# Designing a minibinder for an ABM domain-containing protein

The target is an ABM domain-containing protein from Chloroflexota.

Target sequence: MSEPIIFITTSQIEAGALDKCKDAFFKSVEFLEANGPQLLAAVCVDENELRAHSIQVHQDSESILAHWQLSDPYMRDVMQYLTTTRVDFYGQPNESVMEGMRRLSSQGTVISVTPRLVGFIRLSDKQ

Starting binder: SKTAEEVMEETVERLQEYLKEVTGKEYSEEDIREYYEKNLGEVPGISADALVSSFKKYLLPKLIAYLESQ

This is the structural model for those sequences.
Amino acid sequence: MSEPIIFITTSQIEAGALDKCKDAFFKSVEFLEANGPQLLAAVCVDENELRAHSIQVHQDSESILAHWQLSDPYMRDVMQYLTTTRVDFYGQPNESVMEGMRRLSSQGTVISVTPRLVGFIRLSDKQ
Amino acid sequence: SKTAEEVMEETVERLQEYLKEVTGKEYSEEDIREYYEKNLGEVPGISADALVSSFKKYLLPKLIAYLESQ
Repeated sequence: MSEPIIFITTSQIEAGALDKCKDAFFKSVEFLEANGPQLLAAVCVDENELRAHSIQVHQDSESILAHWQLSDPYMRDVMQYLTTTRVDFYGQPNESVMEGMRRLSSQGTVISVTPRLVGFIRLSDKQ
Repeated sequence: SKTAEEVMEETVERLQEYLKEVTGKEYSEEDIREYYEKNLGEVPGISADALVSSFKKYLLPKLIAYLESQ
């Protein structure tokens, strides 16, 4: 019985790069909607603080690994315009996800894991 | 300990074997490698076991569609 995993990437957008960063996010999310395995991907931006939160819900750790294996052509553009300050996992990623996160993270990035106590997801029942 | 290339080669071989098992077709390793290199990023520090498992679960339909178009 797999439990979904939520992860939220918090990033600081570089001054002067807001519009380019937003454009890159729009294209990345469209790519992920068409091609990615996640149940949810959303980007939320505080334009005053130049802070972005990228929120993803995955069915399991293997979905996260598949997401990382997927070559998103717009992610390079996004990474040019921001610096990731923290990644927060809600649920329990497996050892492969945690090792990959540590290796993909730049120095100074805070990584946290908070196990799920209780929750639910309502997905399509057409499966 | 394994290089990224060694992990990719092992992953490609195992995906080919799996595809033969589940579809009955012998897809070209070269075509599988091309898909992998063209559409997949390097994921440092992750074993072929984990990559194959993840691929089988979430990426297989896209791989098959690619291979059938070759």

Every structure and outcome here is a computer prediction of the interface, not a laboratory measurement.

## Round 1: K57E/L59I

What does K57E/L59I, in helix 3 of the starting binder, do? Predicted binding is reduced. Binder K57 forms salt bridges with target D60 and E62, while L59 rests on target A66. The variant cannot be placed reliably, so its contacts are unknown, but glutamate would probably be repelled by that acidic pair. The starting design remains the template for further mutations.

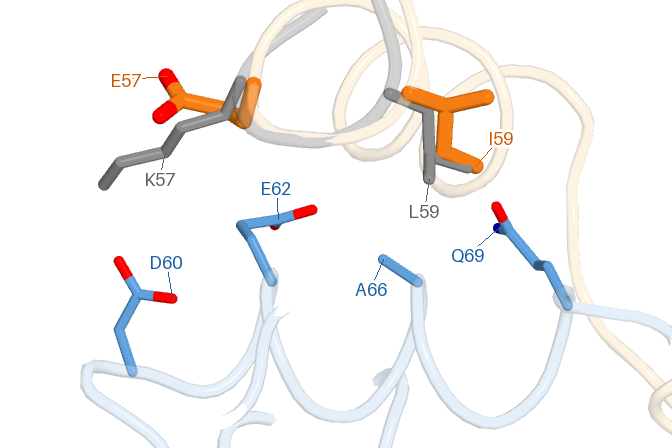
K57E and L59I near target D60, E62, A66 and Q69, with old side chains gray, new ones orange and target residues blue. Each close-up shows one of several predicted models, with close polar atoms joined by dashes; the text follows the consensus of the predictions, so the two can differ.

## Round 2: V43E/Y58F

How does V43E/Y58F fare? It is predicted to bind worse, with no dependable pose. The binder's loop residue V43 lies against target W68 and Q69, and Y58 nestles among target P37, D60, E62, S63 and A66. Glutamate may be too polar for the first site, and phenylalanine lacks the hydroxyl with which Y58 can hydrogen-bond to D60.

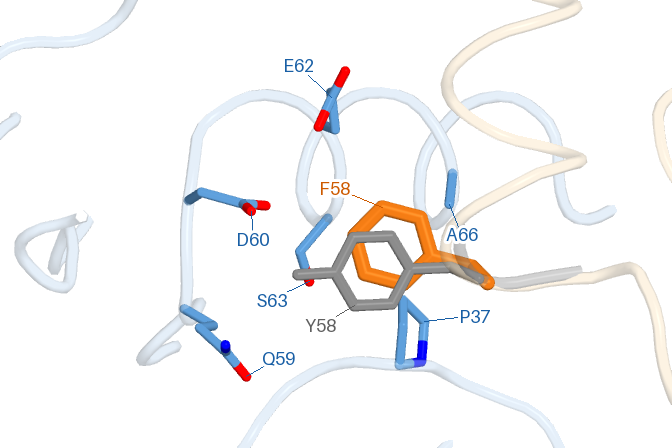
Y58F, overlaid on the earlier pose, with target P37, D60, E62, S63 and A66.

## Round 3: Y58F/L59Q

And if the pair is Y58F/L59Q? This is predicted to weaken binding, and the binder's position is uncertain. Besides removing the same hydroxyl, it replaces the leucine on target A66 with a polar amide. Y58F is common to both setbacks, but never appears alone.

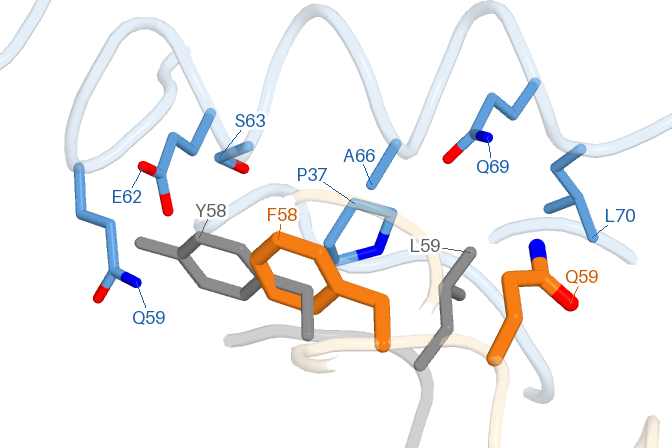
Y58F and L59Q beside target P37, E62, S63, A66 and L70.

## Round 4: N39L/L40N/L51Q/S53K

What comes of N39L/L40N/L51Q/S53K, spanning helix 2, the following loop and helix 3? Predicted binding is improved, and this becomes the template. Binder L39 meets target L70, a hydrophobic pairing that replaces N39's backbone hydrogen bond with target S71. Binder F55 also settles against target Q69.

Yet N40 loses the leucine's contact with Q69, Q51 only grazes it, and K53 gives up the serine's hydrogen bond to target E62. The new packing may outweigh these losses, but the contacts do not fully explain the gain.

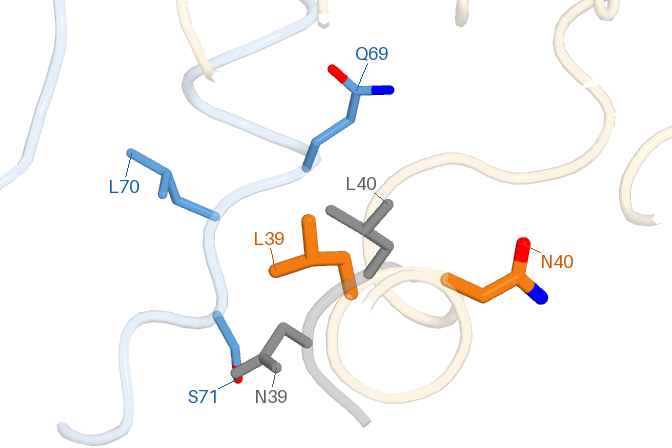
N39L and L40N near target Q69, L70 and S71, with the old binder overlaid on the new pose.

## Round 5: L39Q/K57L

Where does L39Q/K57L take the new template? Predicted binding is reduced, and no clear pose emerges. Glutamine is a more polar partner for target L70, and leucine cannot keep binder K57's salt bridge with target D60. Either change could be responsible.

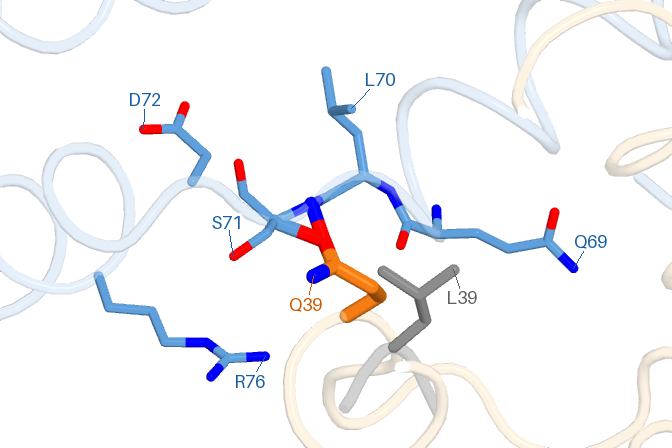
L39Q with target Q69, L70, S71, D72 and R76.

## Round 6: K53A/K62Y

What happens with K53A/K62Y, both in helix 3? The variant is predicted to bind worse. In the template, binder K53 only brushes target E62, while binder K62 hydrogen-bonds to target N35. Both positive charges disappear from beside an acidic region, which may matter, though the pose is too uncertain to show what tyrosine does.

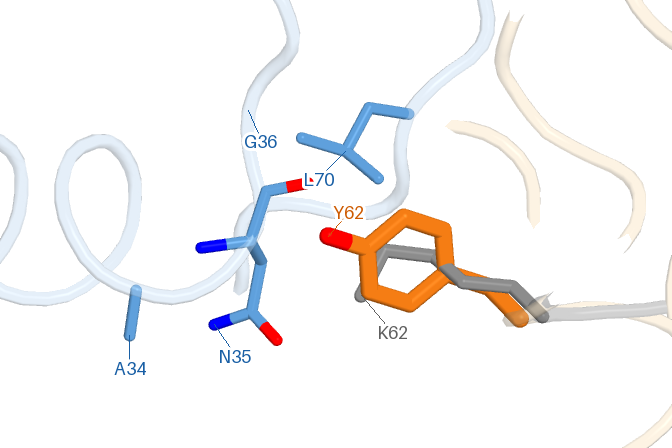
K62Y with target A34, N35, G36 and L70.

## Round 7: L39M/S54G

How is L39M/S54G received? Predicted binding is sharply reduced, without a trustworthy pose. Methionine keeps binder position 39 hydrophobic beside target L70. Glycine, however, removes the side chain of S54, which hydrogen-bonds to target Q69 and the backbone of E62 and A66. It may also loosen helix 3.

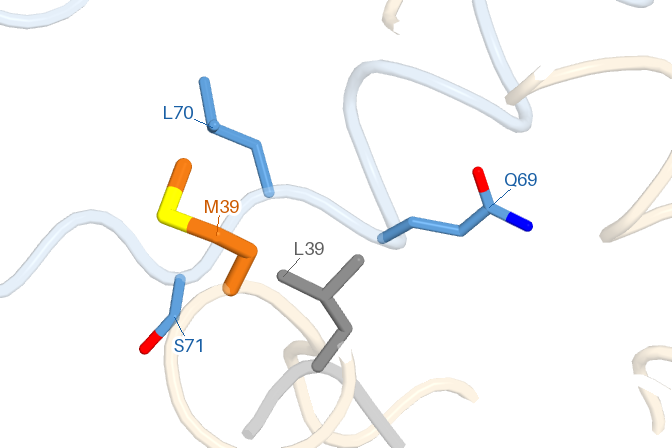
L39M beside target Q69, L70 and S71.

## Round 8: E42S/S54K/K57T/L59S

What about E42S/S54K/K57T/L59S? The set is predicted to weaken binding greatly, leaving the placement unresolved. Binder E42 hardly reaches target L104, but the other positions are well engaged. Lysine probably crowds the site of S54, threonine cannot form a salt bridge with target D60, and serine is too short to cover target A66, Q69 and L70 as L59 now does.

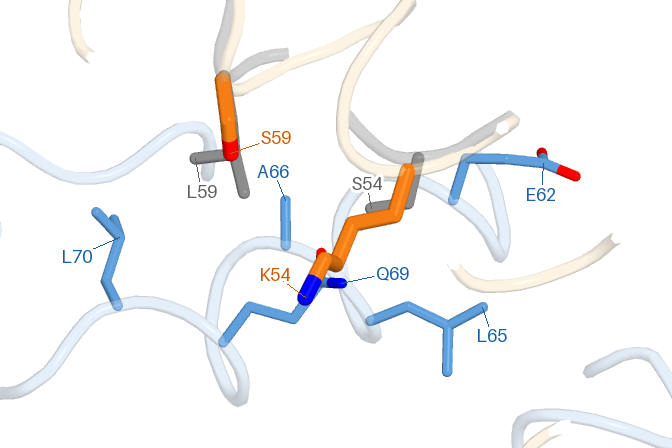
S54K and L59S, overlaid on the earlier pose, with target E62, L65, A66, Q69 and L70.

## Round 9: L39Y/E42Y/V43R/S54K

How does the binder respond to L39Y/E42Y/V43R/S54K? It is predicted to bind far worse, and no reliable arrangement is found. All the new side chains are bulky. Arginine replaces the compact valine on target W68, tyrosine replaces the leucine on target L70, and lysine again occupies binder position 54. Crowding is a plausible cause.

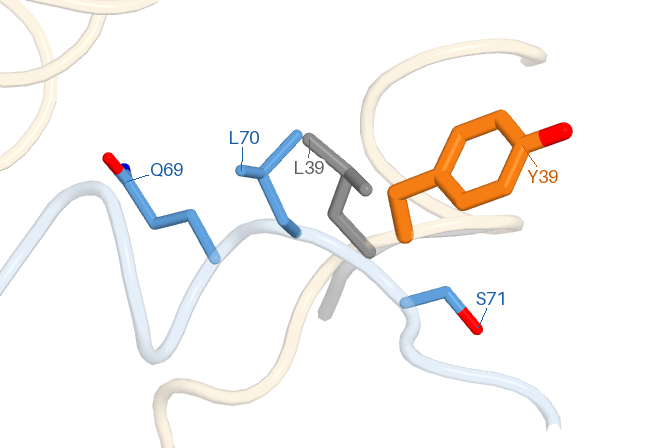
L39Y, overlaid on the earlier pose, near target Q69, L70 and S71.

## Round 10: L39Y/A50K/L59W/K62A

What is the effect of L39Y/A50K/L59W/K62A? Predicted binding is greatly reduced, with the pose in doubt. Large rings replace the binder leucines that meet target L70, and lysine replaces an alanine just within reach of target L65 and S96. These may not fit, while K62A removes the side chain that hydrogen-bonds to target N35.

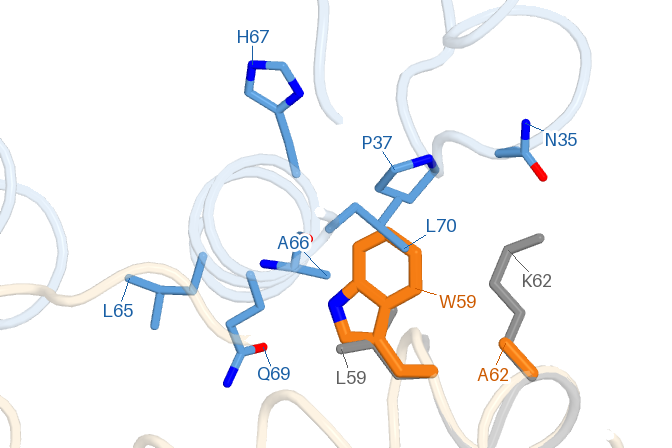
L59W and K62A, overlaid on the earlier pose, with target N35, P37, A66, Q69 and L70.

## Round 11: E42F/S54Y/L59K/K62E

What follows from E42F/S54Y/L59K/K62E? The combination is predicted to weaken binding severely and yields no credible pose. Tyrosine probably needs more room than binder position 54 offers, lysine brings charge to the patch around target A66 and L70, and the charge facing target N35 is reversed. Their separate costs are unknown.

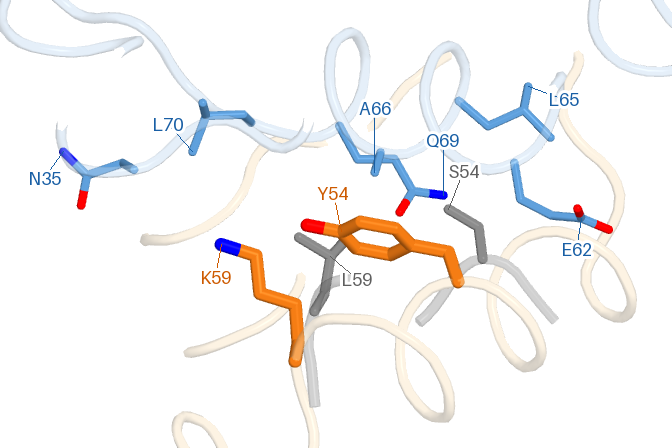
S54Y and L59K among target N35, E62, L65, A66, Q69 and L70.

## Round 12: E42F/K53G/L59Q/K62S

How does E42F/K53G/L59Q/K62S compare with the template? It is predicted to bind worse, and its placement is unclear. Binder E42 and K53 have little contact to lose, although glycine may destabilize the helix. Glutamine makes the contact with target A66 and L70 less hydrophobic, and serine may fall short of target N35.

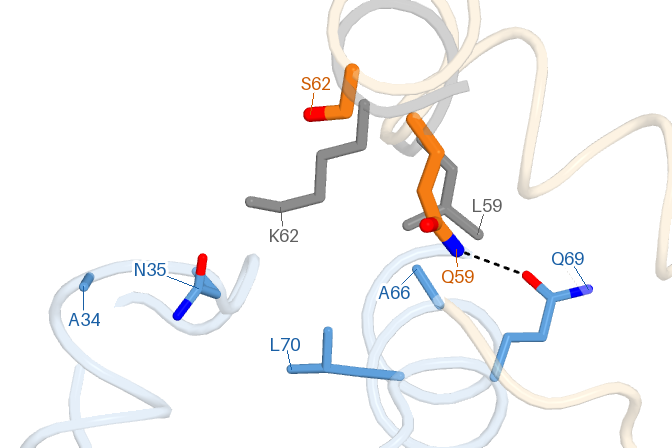
L59Q and K62S near target A34, N35, A66, Q69 and L70.

## Round 13: I46L/F55A

What does I46L/F55A bring? Predicted binding is essentially unchanged, so the template stays. In the binder's loop, L46 leans on target L65, whereas isoleucine only skimmed target S96 and G100. A55 loses the ring's contact with target Q69, but binder Y36 gains a hydrogen bond there. Binder S54 trades its hydrogen bonds to the target backbone for packing on E62 and L65. Gains and losses appear to cancel, suggesting that F55 is dispensable.

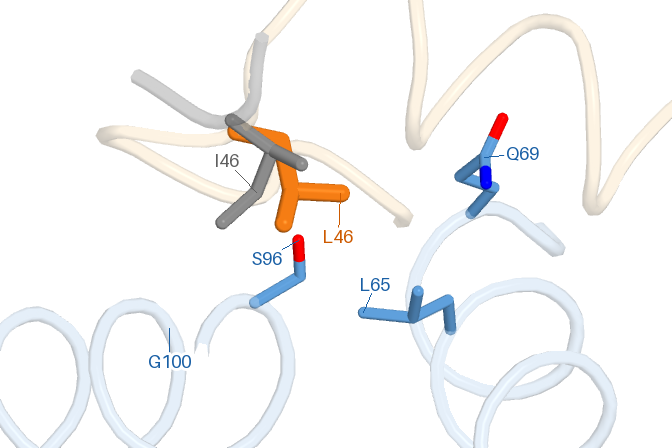
I46L with target L65, Q69, S96 and G100.

## Round 14: K38H/F55T/Y58S/L59M

Where does K38H/F55T/Y58S/L59M lead? Predicted binding is much reduced, and the binder finds no convincing position. Its K38 is only at the edge of target S71, and methionine keeps position 59 hydrophobic. Y58S is the likeliest cause, since serine cannot fill the ring's place among target P37, D60, E62, S63 and A66, but it is not tested alone.

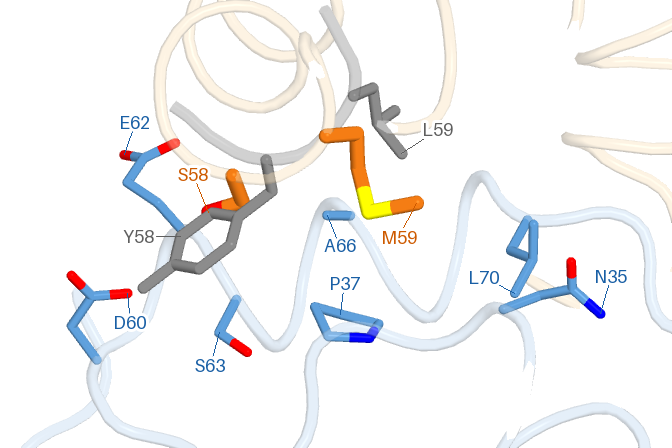
Y58S and L59M with target N35, P37, D60, E62, S63, A66 and L70.

## Round 15: F55V/K62F

What happens when helix 3 carries F55V/K62F? The design is predicted to bind far better and becomes the template. Binder F62 gives up the lysine's hydrogen bond to target N35 but packs against F31, N35 and L70, while V55 makes only a glancing contact with target Q69. Binder Y35 now rests on target S71 and hydrogen-bonds to the backbone of Q69 and S71. Binder L39 and V43 lose their packing on target L70 and W68, respectively.

Covering the hydrophobic F31 and L70 plausibly drives the gain, though V55 may help the binder settle. The tyrosine of round 6 has a similar ring, so its hydroxyl or its partner mutations may explain the different outcome.

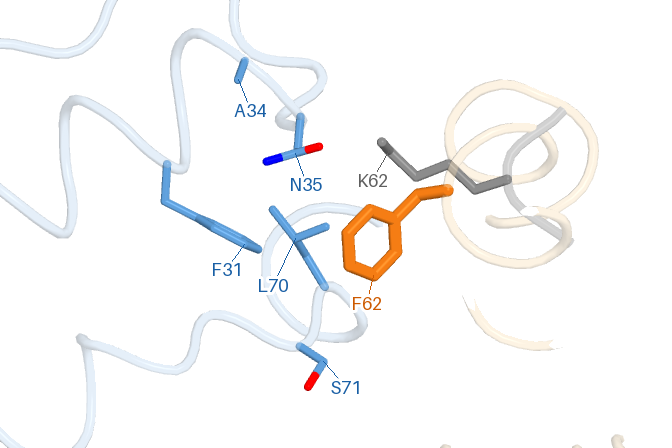
K62F with target F31, A34, N35, L70 and S71.

## Round 16: N40M/S54A

How does N40M/S54A affect this template? It is predicted to strengthen binding, and both mutations are kept. Binder N40 has by now come to hydrogen-bond with target R76, and methionine keeps only the packing there. A54 likewise drops a hydrogen bond, to target Q69, while staying against E62, L65 and A66. In the binder's loop, V43 gains contact with target Q69, and P44 with W68 and G100.

Closer nonpolar packing seems to repay the lost bonds. Alanine is small and favors helices, which may set it apart from the glycine, lysine and tyrosine tried at position 54.

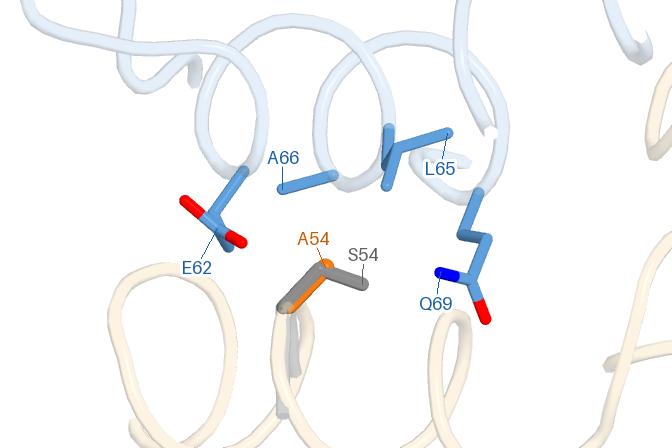
S54A beside target E62, L65, A66 and Q69.

## Round 17: T3S/M40Q/V43I/F62K

What does T3S/M40Q/V43I/F62K do? Predicted binding is steeply reduced, so the template is retained. Binder K62 still touches target N35 but leaves F31 and L70, and binder Y35 loses its hold on target Q69 and S71. Q40 slips off target R76, I43 shifts from target Q69 to W68 and L104, and position 3 has no lasting contact either way. The result supports a role for F62 without isolating it.

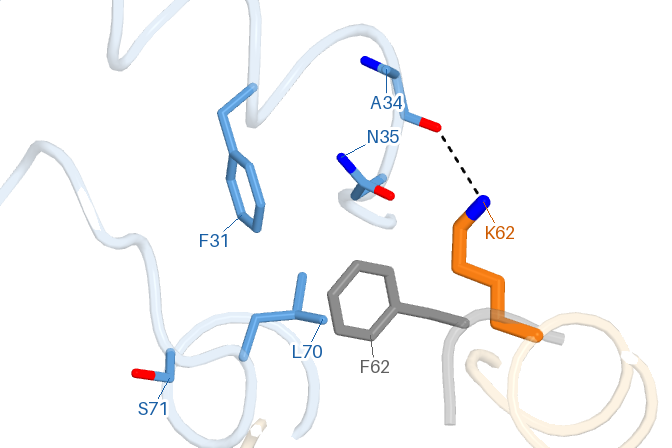
F62K near target F31, A34, N35, L70 and S71.

## The final design and what the target wants

The best design comes from round 16 and carries N39L/L40M/L51Q/S53K/S54A/F55V/K62F. It is predicted to bind far better than the starting binder, with a confidently modelled interface.

Final binder: SKTAEEVMEETVERLQEYLKEVTGKEYSEEDIREYYEKLMGEVPGISADAQVKAVKKYLLPFLIAYLESQ

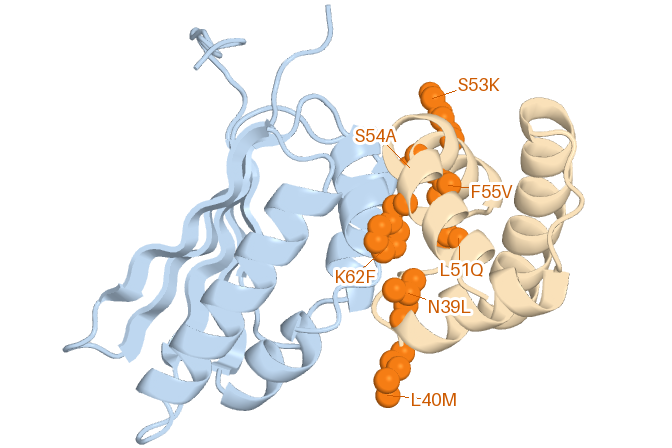
The final complex, with the target pale blue, the binder pale orange and side chains that differ from the start shown as orange spheres.

The predictions favor an interface built on the binder's helix 3. It carries a phenylalanine at 62 against target F31, N35 and L70, a leucine at 59 on target Q69 and L70, and a small alanine at 54 against target E62, L65 and A66. A tyrosine at 58 supplies both broad packing and a hydrogen bond to target D60. Lysines at 53 and 57 form salt bridges with target E62 and D60, respectively.

Around this core, binder Y35, Y36, L39, V43 and Q51 gather on target Q69, and M40 lies along target R76. The binder's P44 and G45 offer backbone hydrogen bonds to target R103, while I46 covers target S96 and E99.

The predictions argue against glycine or bulk at binder position 54, losing the positive charge at 57, replacing Y58, and putting polar or oversized residues at 59. Because every mutation is tested alongside others, these preferences remain inferences.